The target was the acetate operon repressor from Caenimonas soli, or possibly just one domain of it.

Target sequence: MRGLRHAVLTELVARVGETCNFTTLDGVDVLYLDRVEAPWPWRLQLDVGVHVPLHCTASGKLFLALMTHERRARVLGQLALARLTPNTLTTAAALREDCERTAANGYAVDREEFIAGLIAVAVPVRDAAGEVRAAMAVHGPIARLSLEQMLGHLPALNEAAARMSLLL

Starting binder, a 73-residue minibinder: SLAGKSVKEQKEYFRKTHDQLVEIQKDTKHPKQLKKFEDIFEEIINKPDEEFNAYDVVDLFAKMSFFFLKNPN

The predicted pose of the binder on its target:
């Protein structure tokens, strides 16, 4: 299964030309299960097994948005909501508003909230029962791409997530 | 995207972003590292516009992301 999941991610990166990752919720953090890097001269070093914040990453906000009301309230009560950039959402009210948009859209957007100059989009990977088990995301620098271009990758990202759902 | 903007606009993005990130990190446990980053930032951003190129844009982004990811508050 790991080799097959890695192949889905590799084919996605070949299609979109940007670094992609495959993540899961681990307590109150996002855990990197796999990533494939686009062949750019610069790259962000977020290795497999790294934990990243829930409140300011595309995958993390996706998981927050798709939790039950009760779980989200409990998790938000545990988070420090640290400001990492000028764009980081640092209040429960701002995050709840973002979660409402994310749930309505079916994808989450990181607008330079984790790392200044970095944007990302994440979509859910669901099991056969419809439960969110993981996320797939594309990220890249605004030095190279706009949010509009990144959102143009949603069809490819959703197709890869559907393939990944068969390999959980 | 930043790549589609003039050099003047690219530098303005980085100056604004740098100043905001420094303010966020002003009570950091790593004041020597912040100073080193500020010196490197000024060296790159103060290149004449005709010498400031796409590699400098990527380099500034890489240096900002590396510094602030490695040295959280």
């Amino acid at each position: 299964m790991r080799g097959l999941r890695h192949a889905v991610l590799t084919e996605l990166v070949a299609r979109v030309g940007e670094t992609c990752n495959f993540t899961t919720l681990d307590g109150v953090d996002v855990l990197y299960l796999d990533r494939v890097e686009a062949p750019w001269p610069w790259r962000l070093q977020l290795d497999v097994g790294v934990h990243v914040p829930l409140h300011c990453t595309a995958s993390g906000k996706l998981f927050l948005a798709l939790m039950t009301h009760e779980r989200r309230a409990r998790v938000l009560g545990q988070l420090a909501l640290a400001r990492l950039t000028p764009n980081t959402l640092t209040t429960a009210a701002a995050l709840r508003e973002d979660c409402e948009r994310t749930a309505a859209n079916g994808y989450a957007v990181d607008r330079e909230e984790f790392i200044a100059g970095l944007i990302a989009v994440a979509v859910p990977v669901r099991d056969a029962a419809g439960e969110v088990r993981a996320a797939m995301a594309v990220h890249g620098p605004i030095a190279r791409l706009s949010l509009e271009q990144m959102l143009g990758h949603l069809p490819a990202l959703n197709e890869a997530a559907a393939r990944m759902s068969l390999l959980l | 995207s930043l790549a589609g903007k003039s050099v003047k606009e690219q530098k303005e993005y980085f100056r604004k972003t740098h100043d905001q990130l420094v303010e966020i990190q002003k009570d950091t446990k790593h004041p020597k590292q912040l100073k080193k980053f500020e010196d490197i930032f000024e060296e790159i951003i103060n290149k004449p516009d005709e010498e400031f190129n796409a590699y400098d844009v990527v380099d500034l982004f890489a240096k900002m992301s590396f510094f602030f990811l490695k040295n959280p508050n």

The site was made mostly of loops. Target residues Trp42, Leu46, Phe114 and Ile115 offered hydrophobic surface, flanked by the stretch from Arg83 to Pro86 and the one from Pro141 to Ser146. The binder met them with its N-terminal loop and its first and third helices. Every structure and outcome here came from a computer prediction, and none was measured in an experiment.

We began with leucine in place of both Tyr13 and Phe61, and the binder was predicted to bind about as well as the starting design. Tyr13 had hydrogen-bonded to the target's Glu112 and the backbone of Gly117, whereas Leu13 made no lasting contact. Phe61 had lain against Trp42, Gly117, Leu118 and Pro141, while Leu61 reached only Ala116. The binder shifted, and its Tyr55 found the target's Pro141 and Arg144, perhaps making up the difference. The start remained the working design.

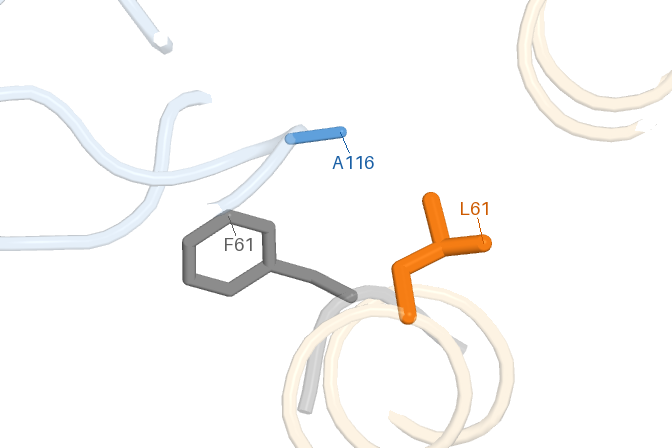
Leucine in place of Phe61 near target Ala116, overlaid with the old side chain in gray, the new one in orange and the target's residues in blue. The close-ups each come from a single predicted structure, whose polar contacts are dashed; the text goes by what most predictions agree on, which may be fewer bonds.

The second step put leucine in place of Phe61 and histidine in place of Ala62, which greatly impaired predicted binding. Both original residues had touched the target's Trp42, and the variant could not be placed reliably. Since Leu61 had just been tolerated, a bulky, polar histidine was the likelier culprit, though it was never tried alone.

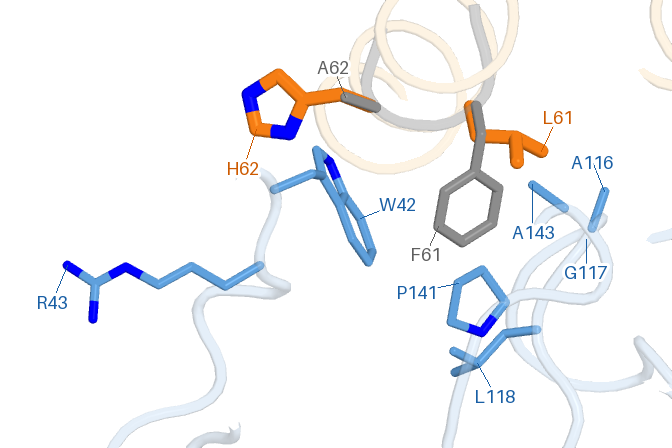
Leucine in place of Phe61 and histidine in place of Ala62, overlaid near target Trp42, Gly117, Leu118 and Pro141.

Glutamine in place of Leu21, with threonine in place of Ser65, gave a binder likely looser than the working design. Gln21 traded leucine's nonpolar contact with the target's Thr85 and Ala116 for a hydrogen bond to the backbone of Leu84. Thr65 settled against Trp42, Leu44 and Ile115, which serine had only grazed, and hydrogen-bonded to Trp42. Those gains may not have repaid the loss of hydrophobic burial on the first helix.

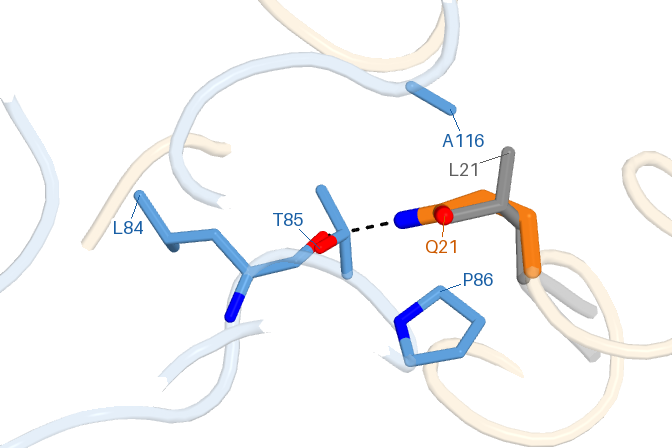
Glutamine in place of Leu21, with target Leu84, Thr85, Pro86 and Ala116.

Threonine in place of Ile24 and methionine in place of Ser65 likely favored complex formation. Thr24 gave up most of isoleucine's contact with the target's Arg83, Thr85 and Pro86, but the long, flexible Met65 reached Leu84, Phe114 and Ile115. Covering that hydrophobic patch was a plausible source of the gain, although the binder also shifted, bringing its Tyr55 against Pro41 and Trp42. Both mutations entered the working design.

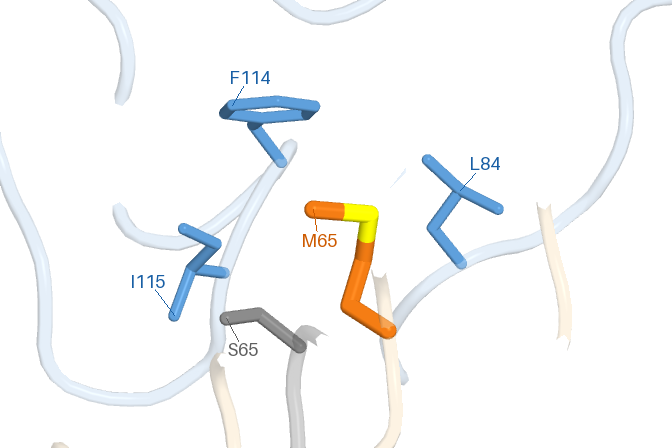
Methionine in place of Ser65, overlaid near target Leu84, Phe114 and Ile115.

The form with tryptophan in place of Tyr13 and asparagine in place of Leu69 performed far worse than the working design in the prediction. Tyr13 had hydrogen-bonded to the target's Glu112 and touched Ile142, and Leu69 had rested on Pro53. No trustworthy complex emerged, so I could not tell whether the larger ring, the polar amide or both were responsible.

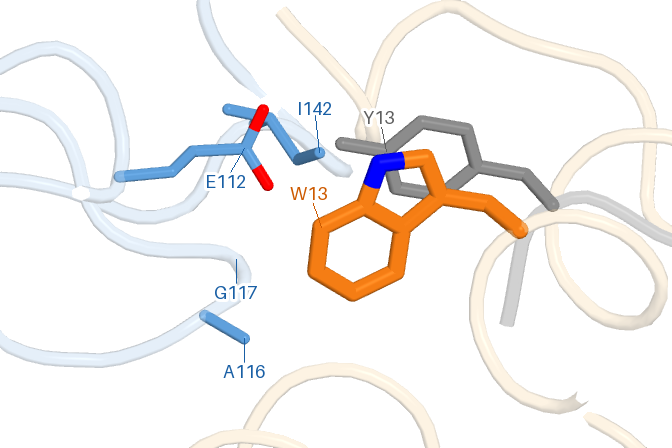
Tryptophan in place of Tyr13, overlaid near target Glu112, Ala116, Gly117 and Ile142.

With leucine in place of Ala62 and threonine in place of Leu69, the binder was expected to hold the target less firmly. Leu62 kept alanine's contact with the target's Ile115 and added Leu44. The shorter Thr69, however, lost Pro53 and only brushed Leu84. Reduced hydrophobic reach at position 69 could have outweighed the added contact, and we kept neither mutation.

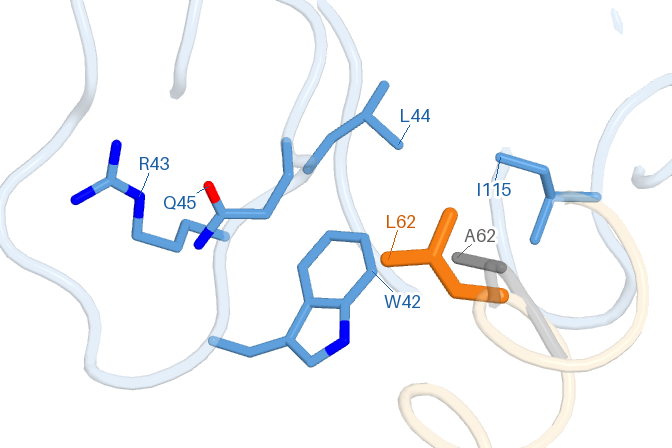
Leucine in place of Ala62, with target Trp42, Leu44 and Ile115.

Carrying phenylalanine in place of Tyr13 and glutamine in place of Met65, the binder was predicted to bind far worse. One mutation removed the hydroxyl that had bonded to the target's Glu112. The other put an amide where methionine had covered Leu84, Phe114 and Ile115. Either could have been costly, but the model found no dependable arrangement to inspect.

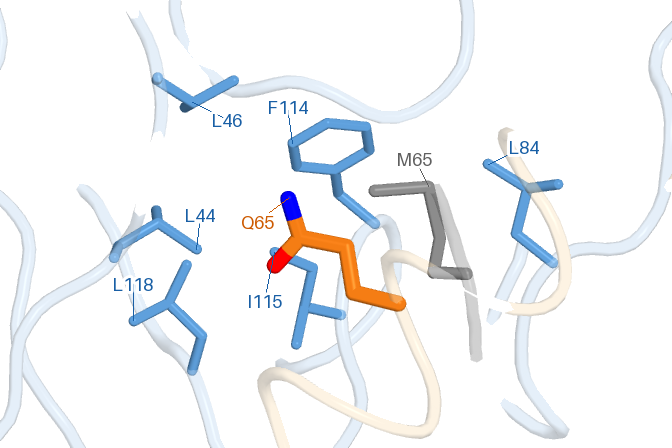
Glutamine in place of Met65, overlaid near target Leu84, Phe114 and Ile115.

Introduced on its own, phenylalanine in place of Ala54 improved predicted binding. Alanine had scarcely reached the target's Ala143, while the ring lay against Pro141, Ala143 and Arg144. Proline rings and arginine side chains both make good partners for an aromatic face, so phenylalanine probably filled space that had gone unused. Here the credit belonged to a single mutation, and Phe54 joined the working design.

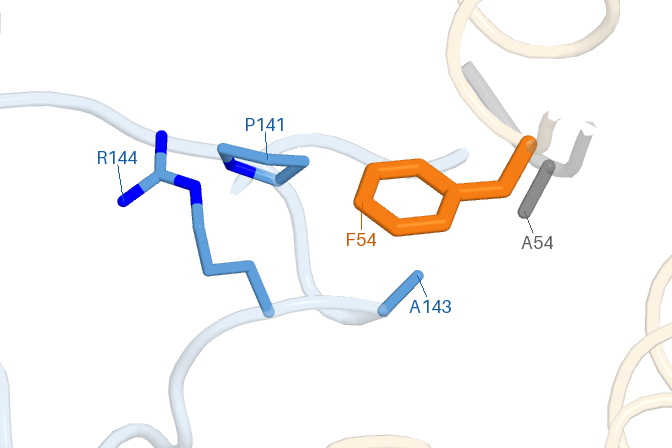
Phenylalanine in place of Ala54, with target Pro141, Ala143 and Arg144.

Next came phenylalanine in place of Tyr13 with leucine in place of Gln20, a variant likely looser than the working design. Phe13 lost the hydrogen bond to the target's Glu112 and left Ile142, spreading toward Thr85, Pro86, Asn87 and Ala116. Leu20 touched Arg83 and Thr85, where glutamine had touched Pro86. As the binder shifted, its Phe54 came away from Pro141 and Arg144, so the new contacts seemed to come at the expense of a useful one.

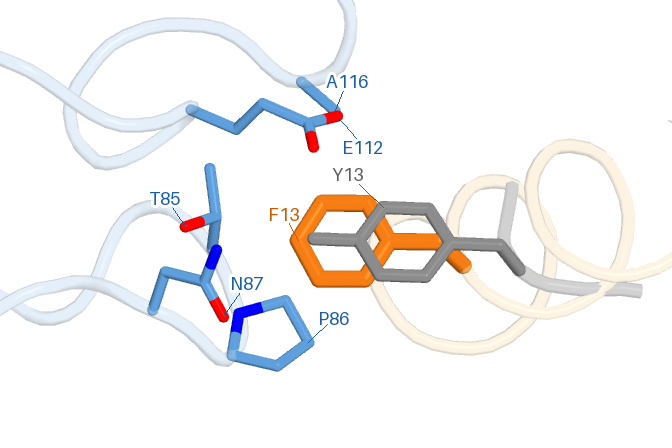
Phenylalanine in place of Tyr13, overlaid near target Thr85, Pro86, Asn87, Glu112 and Ala116.

Tyrosine in place of Thr17 and methionine in place of Tyr55 likely disfavored complex formation, and strongly. Thr17 had only skimmed the target's Ala116, but Tyr55 had nestled among Trp40, Pro41, Trp42 and Pro141 and hydrogen-bonded to Arg144. Methionine had neither the ring nor the hydroxyl for that role. With the binder's position left uncertain, crowding by Tyr17 also remained possible.

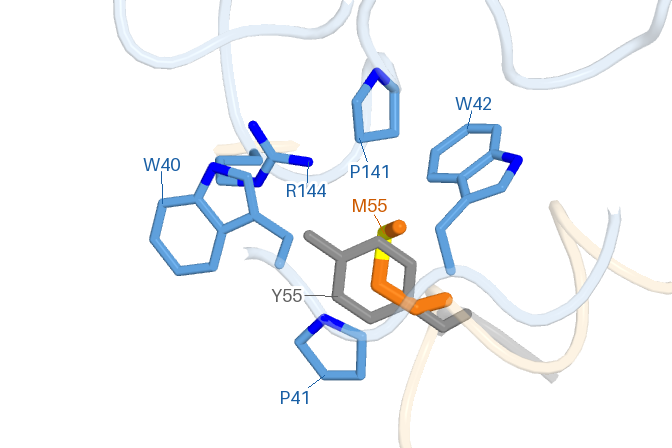
Methionine in place of Tyr55, overlaid near target Trp40, Pro41, Trp42, Pro141 and Arg144.

The form with leucine in place of Phe54 and asparagine in place of Leu69 performed worse than the working design in the model. Leu54 kept the target's Pro141 and Ala143 but lost Arg144, and Asn69 kept Leu84 but lost Pro53. Each side chain covered less of the target than before, and either might have explained the decline.

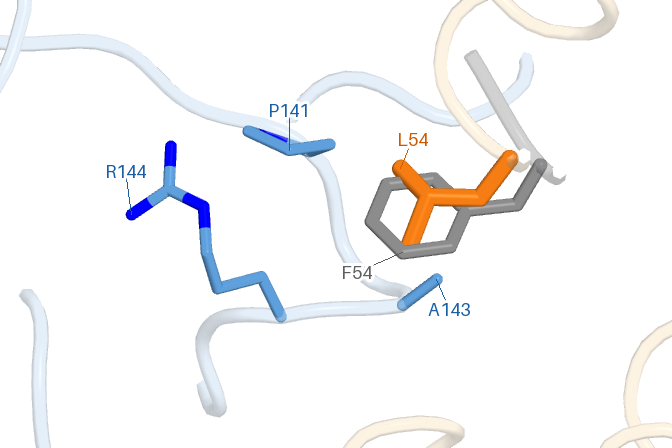
Leucine in place of Phe54, with target Pro141, Ala143 and Arg144.

With asparagine in place of Asp59 and threonine in place of Met65, the binder was predicted to hold the target more firmly. Aspartate had hardly met the target's Arg43. Asparagine, whose amide can donate hydrogen bonds, engaged the backbones of Pro41 and Arg43 and leaned on Trp42. Thr65 gave up Leu84 but stayed against Phe114 and Ile115, adding a hydrogen bond to the Phe114 backbone. The binder's Phe66 also gained Gln45 and Phe114. Satisfying exposed loop backbone probably helped, though the mutations could not be credited separately. Both went into the working design.

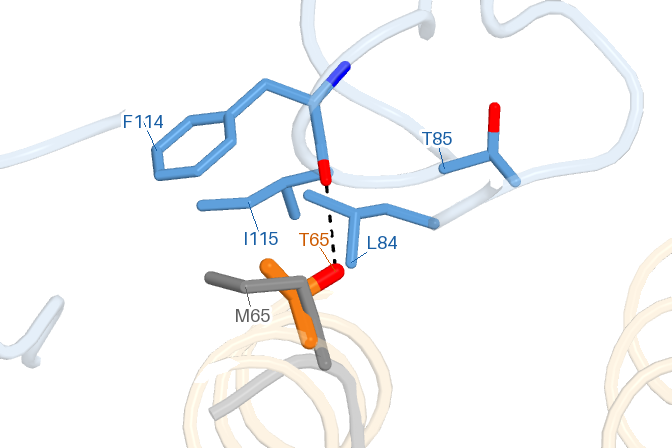
Threonine in place of Met65, with target Leu84, Thr85, Phe114 and Ile115.

Carrying only asparagine in place of Phe54, the binder was computed to bind worse than the working design. Asn54 touched the target's Ala143 but neither Pro141 nor Arg144, and the binder's Gln10 lost its hydrogen bond to the Ala143 backbone. This supported the idea that position 54 needed a broad nonpolar face.

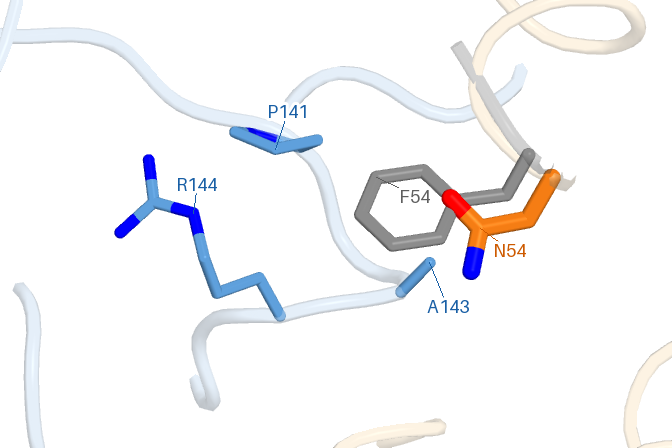
Asparagine in place of Phe54, with target Pro141, Ala143 and Arg144.

Phenylalanine in place of Leu2, together with threonine in place of Leu69, severely impaired modelled binding. Leu2 had lain against the target's Ile142, paired with it backbone to backbone, and Leu69 had covered Pro53 and Leu84. The variant yielded no credible placement, so the cause stayed open, although threonine at 69 had now appeared in two unfavorable pairs.

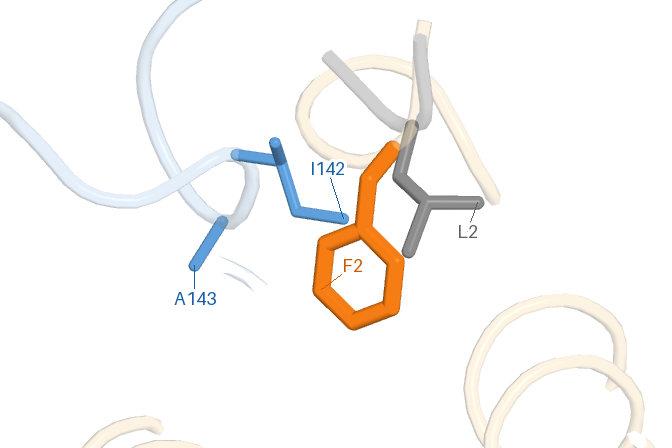
Phenylalanine in place of Leu2, overlaid near target Ile142 and Ala143.

Leucine in place of Ala3 and isoleucine in place of Leu69 left the binder likely on a par with the working design, which stayed as it was. Leu3 kept the backbone hydrogen bond to the target's Ile142 and the contact with Arg144, but lost Leu145 and Ser146. Ile69 covered Pro53 and Leu84 just as leucine had, suggesting that a similar hydrophobic side chain could serve there.

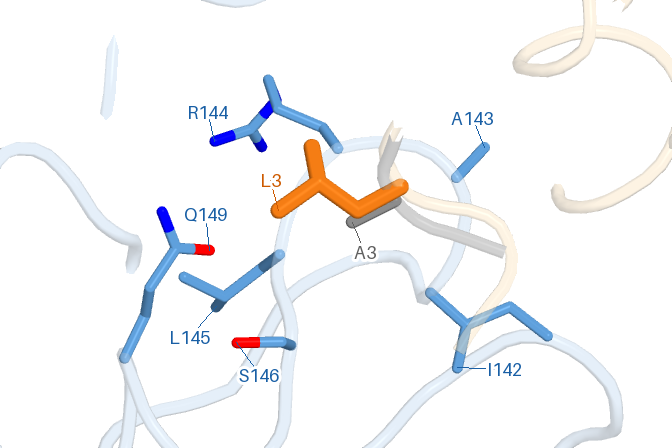
Leucine in place of Ala3, with target Ile142, Arg144, Leu145 and Ser146.

Tryptophan in place of Phe54 and valine in place of Thr65 likely disfavored complex formation. The larger ring reached the target's Trp42 but lost Arg144, and the neighboring binder residue Tyr55 lost Trp40 and Pro141. Valine still touched Phe114 and Ile115, but without a hydroxyl it could not bond to the Phe114 backbone. New hydrogen bonds from the binder's Ser1 apparently did not compensate, and neither mutation was kept.

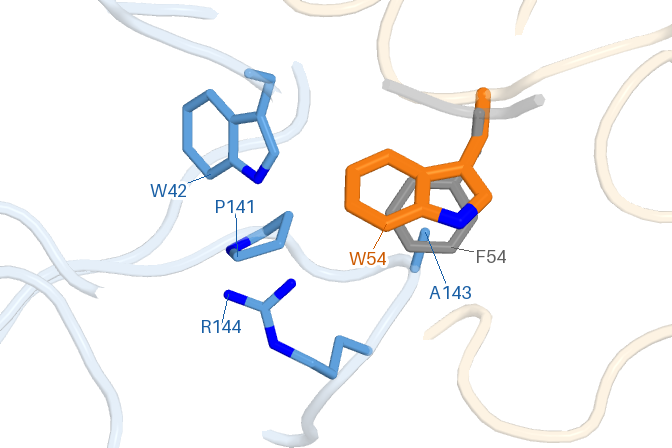
Tryptophan in place of Phe54, with target Trp42, Pro141, Ala143 and Arg144.

The best design overall was the one from the twelfth step, carrying Thr24, Phe54, Asn59 and Thr65. It was predicted to bind far better than the start, with a confidently modelled interface.

Final sequence: SLAGKSVKEQKEYFRKTHDQLVETQKDTKHPKQLKKFEDIFEEIINKPDEEFNFYDVVNLFAKMTFFFLKNPN

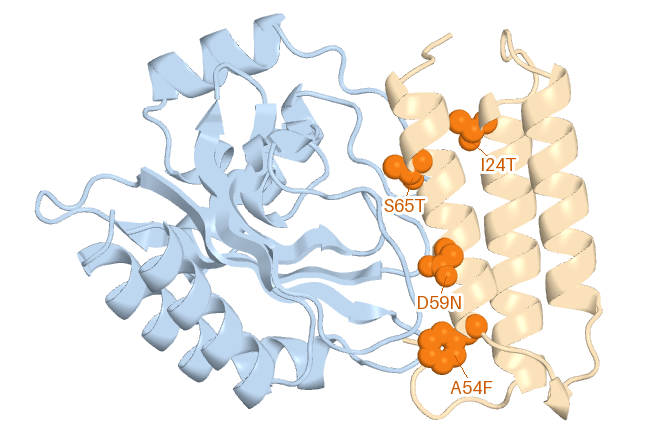
The whole final complex, with the target in pale blue, the binder in pale orange and the side chains that differ from the start as orange spheres.

So what did this target want? The predictions favored a third helix that combined hydrophobic cover with hydrogen bonds to the target's loop backbone. The clearest preference was for phenylalanine at binder position 54, against Pro141, Ala143 and Arg144. Alanine and asparagine did worse there, as did pairs containing leucine or tryptophan.

The remaining preferences rested on paired mutations and were less certain. The predictions favored tyrosine at 55 beside the target's Trp40 to Trp42, asparagine at 59 for the Pro41 and Arg43 backbones, and a small residue at 62. Position 65 was best served by covering Phe114 and Ile115, with methionine's reach or with threonine and its hydrogen bond. Position 69 suited leucine or isoleucine against Pro53 and Leu84.

Elsewhere, the favored designs kept Leu2 against the target's Ile142, Leu21 against Thr85 and Tyr13 bonded to Glu112, although one shifted variant managed without that tyrosine. The things to avoid were polar residues at 21, 54 and 69, glutamine at 65, extra bulk at 2, 17 and 62, other aromatics at 13, and new contacts that pulled positions 54 and 55 away from the target.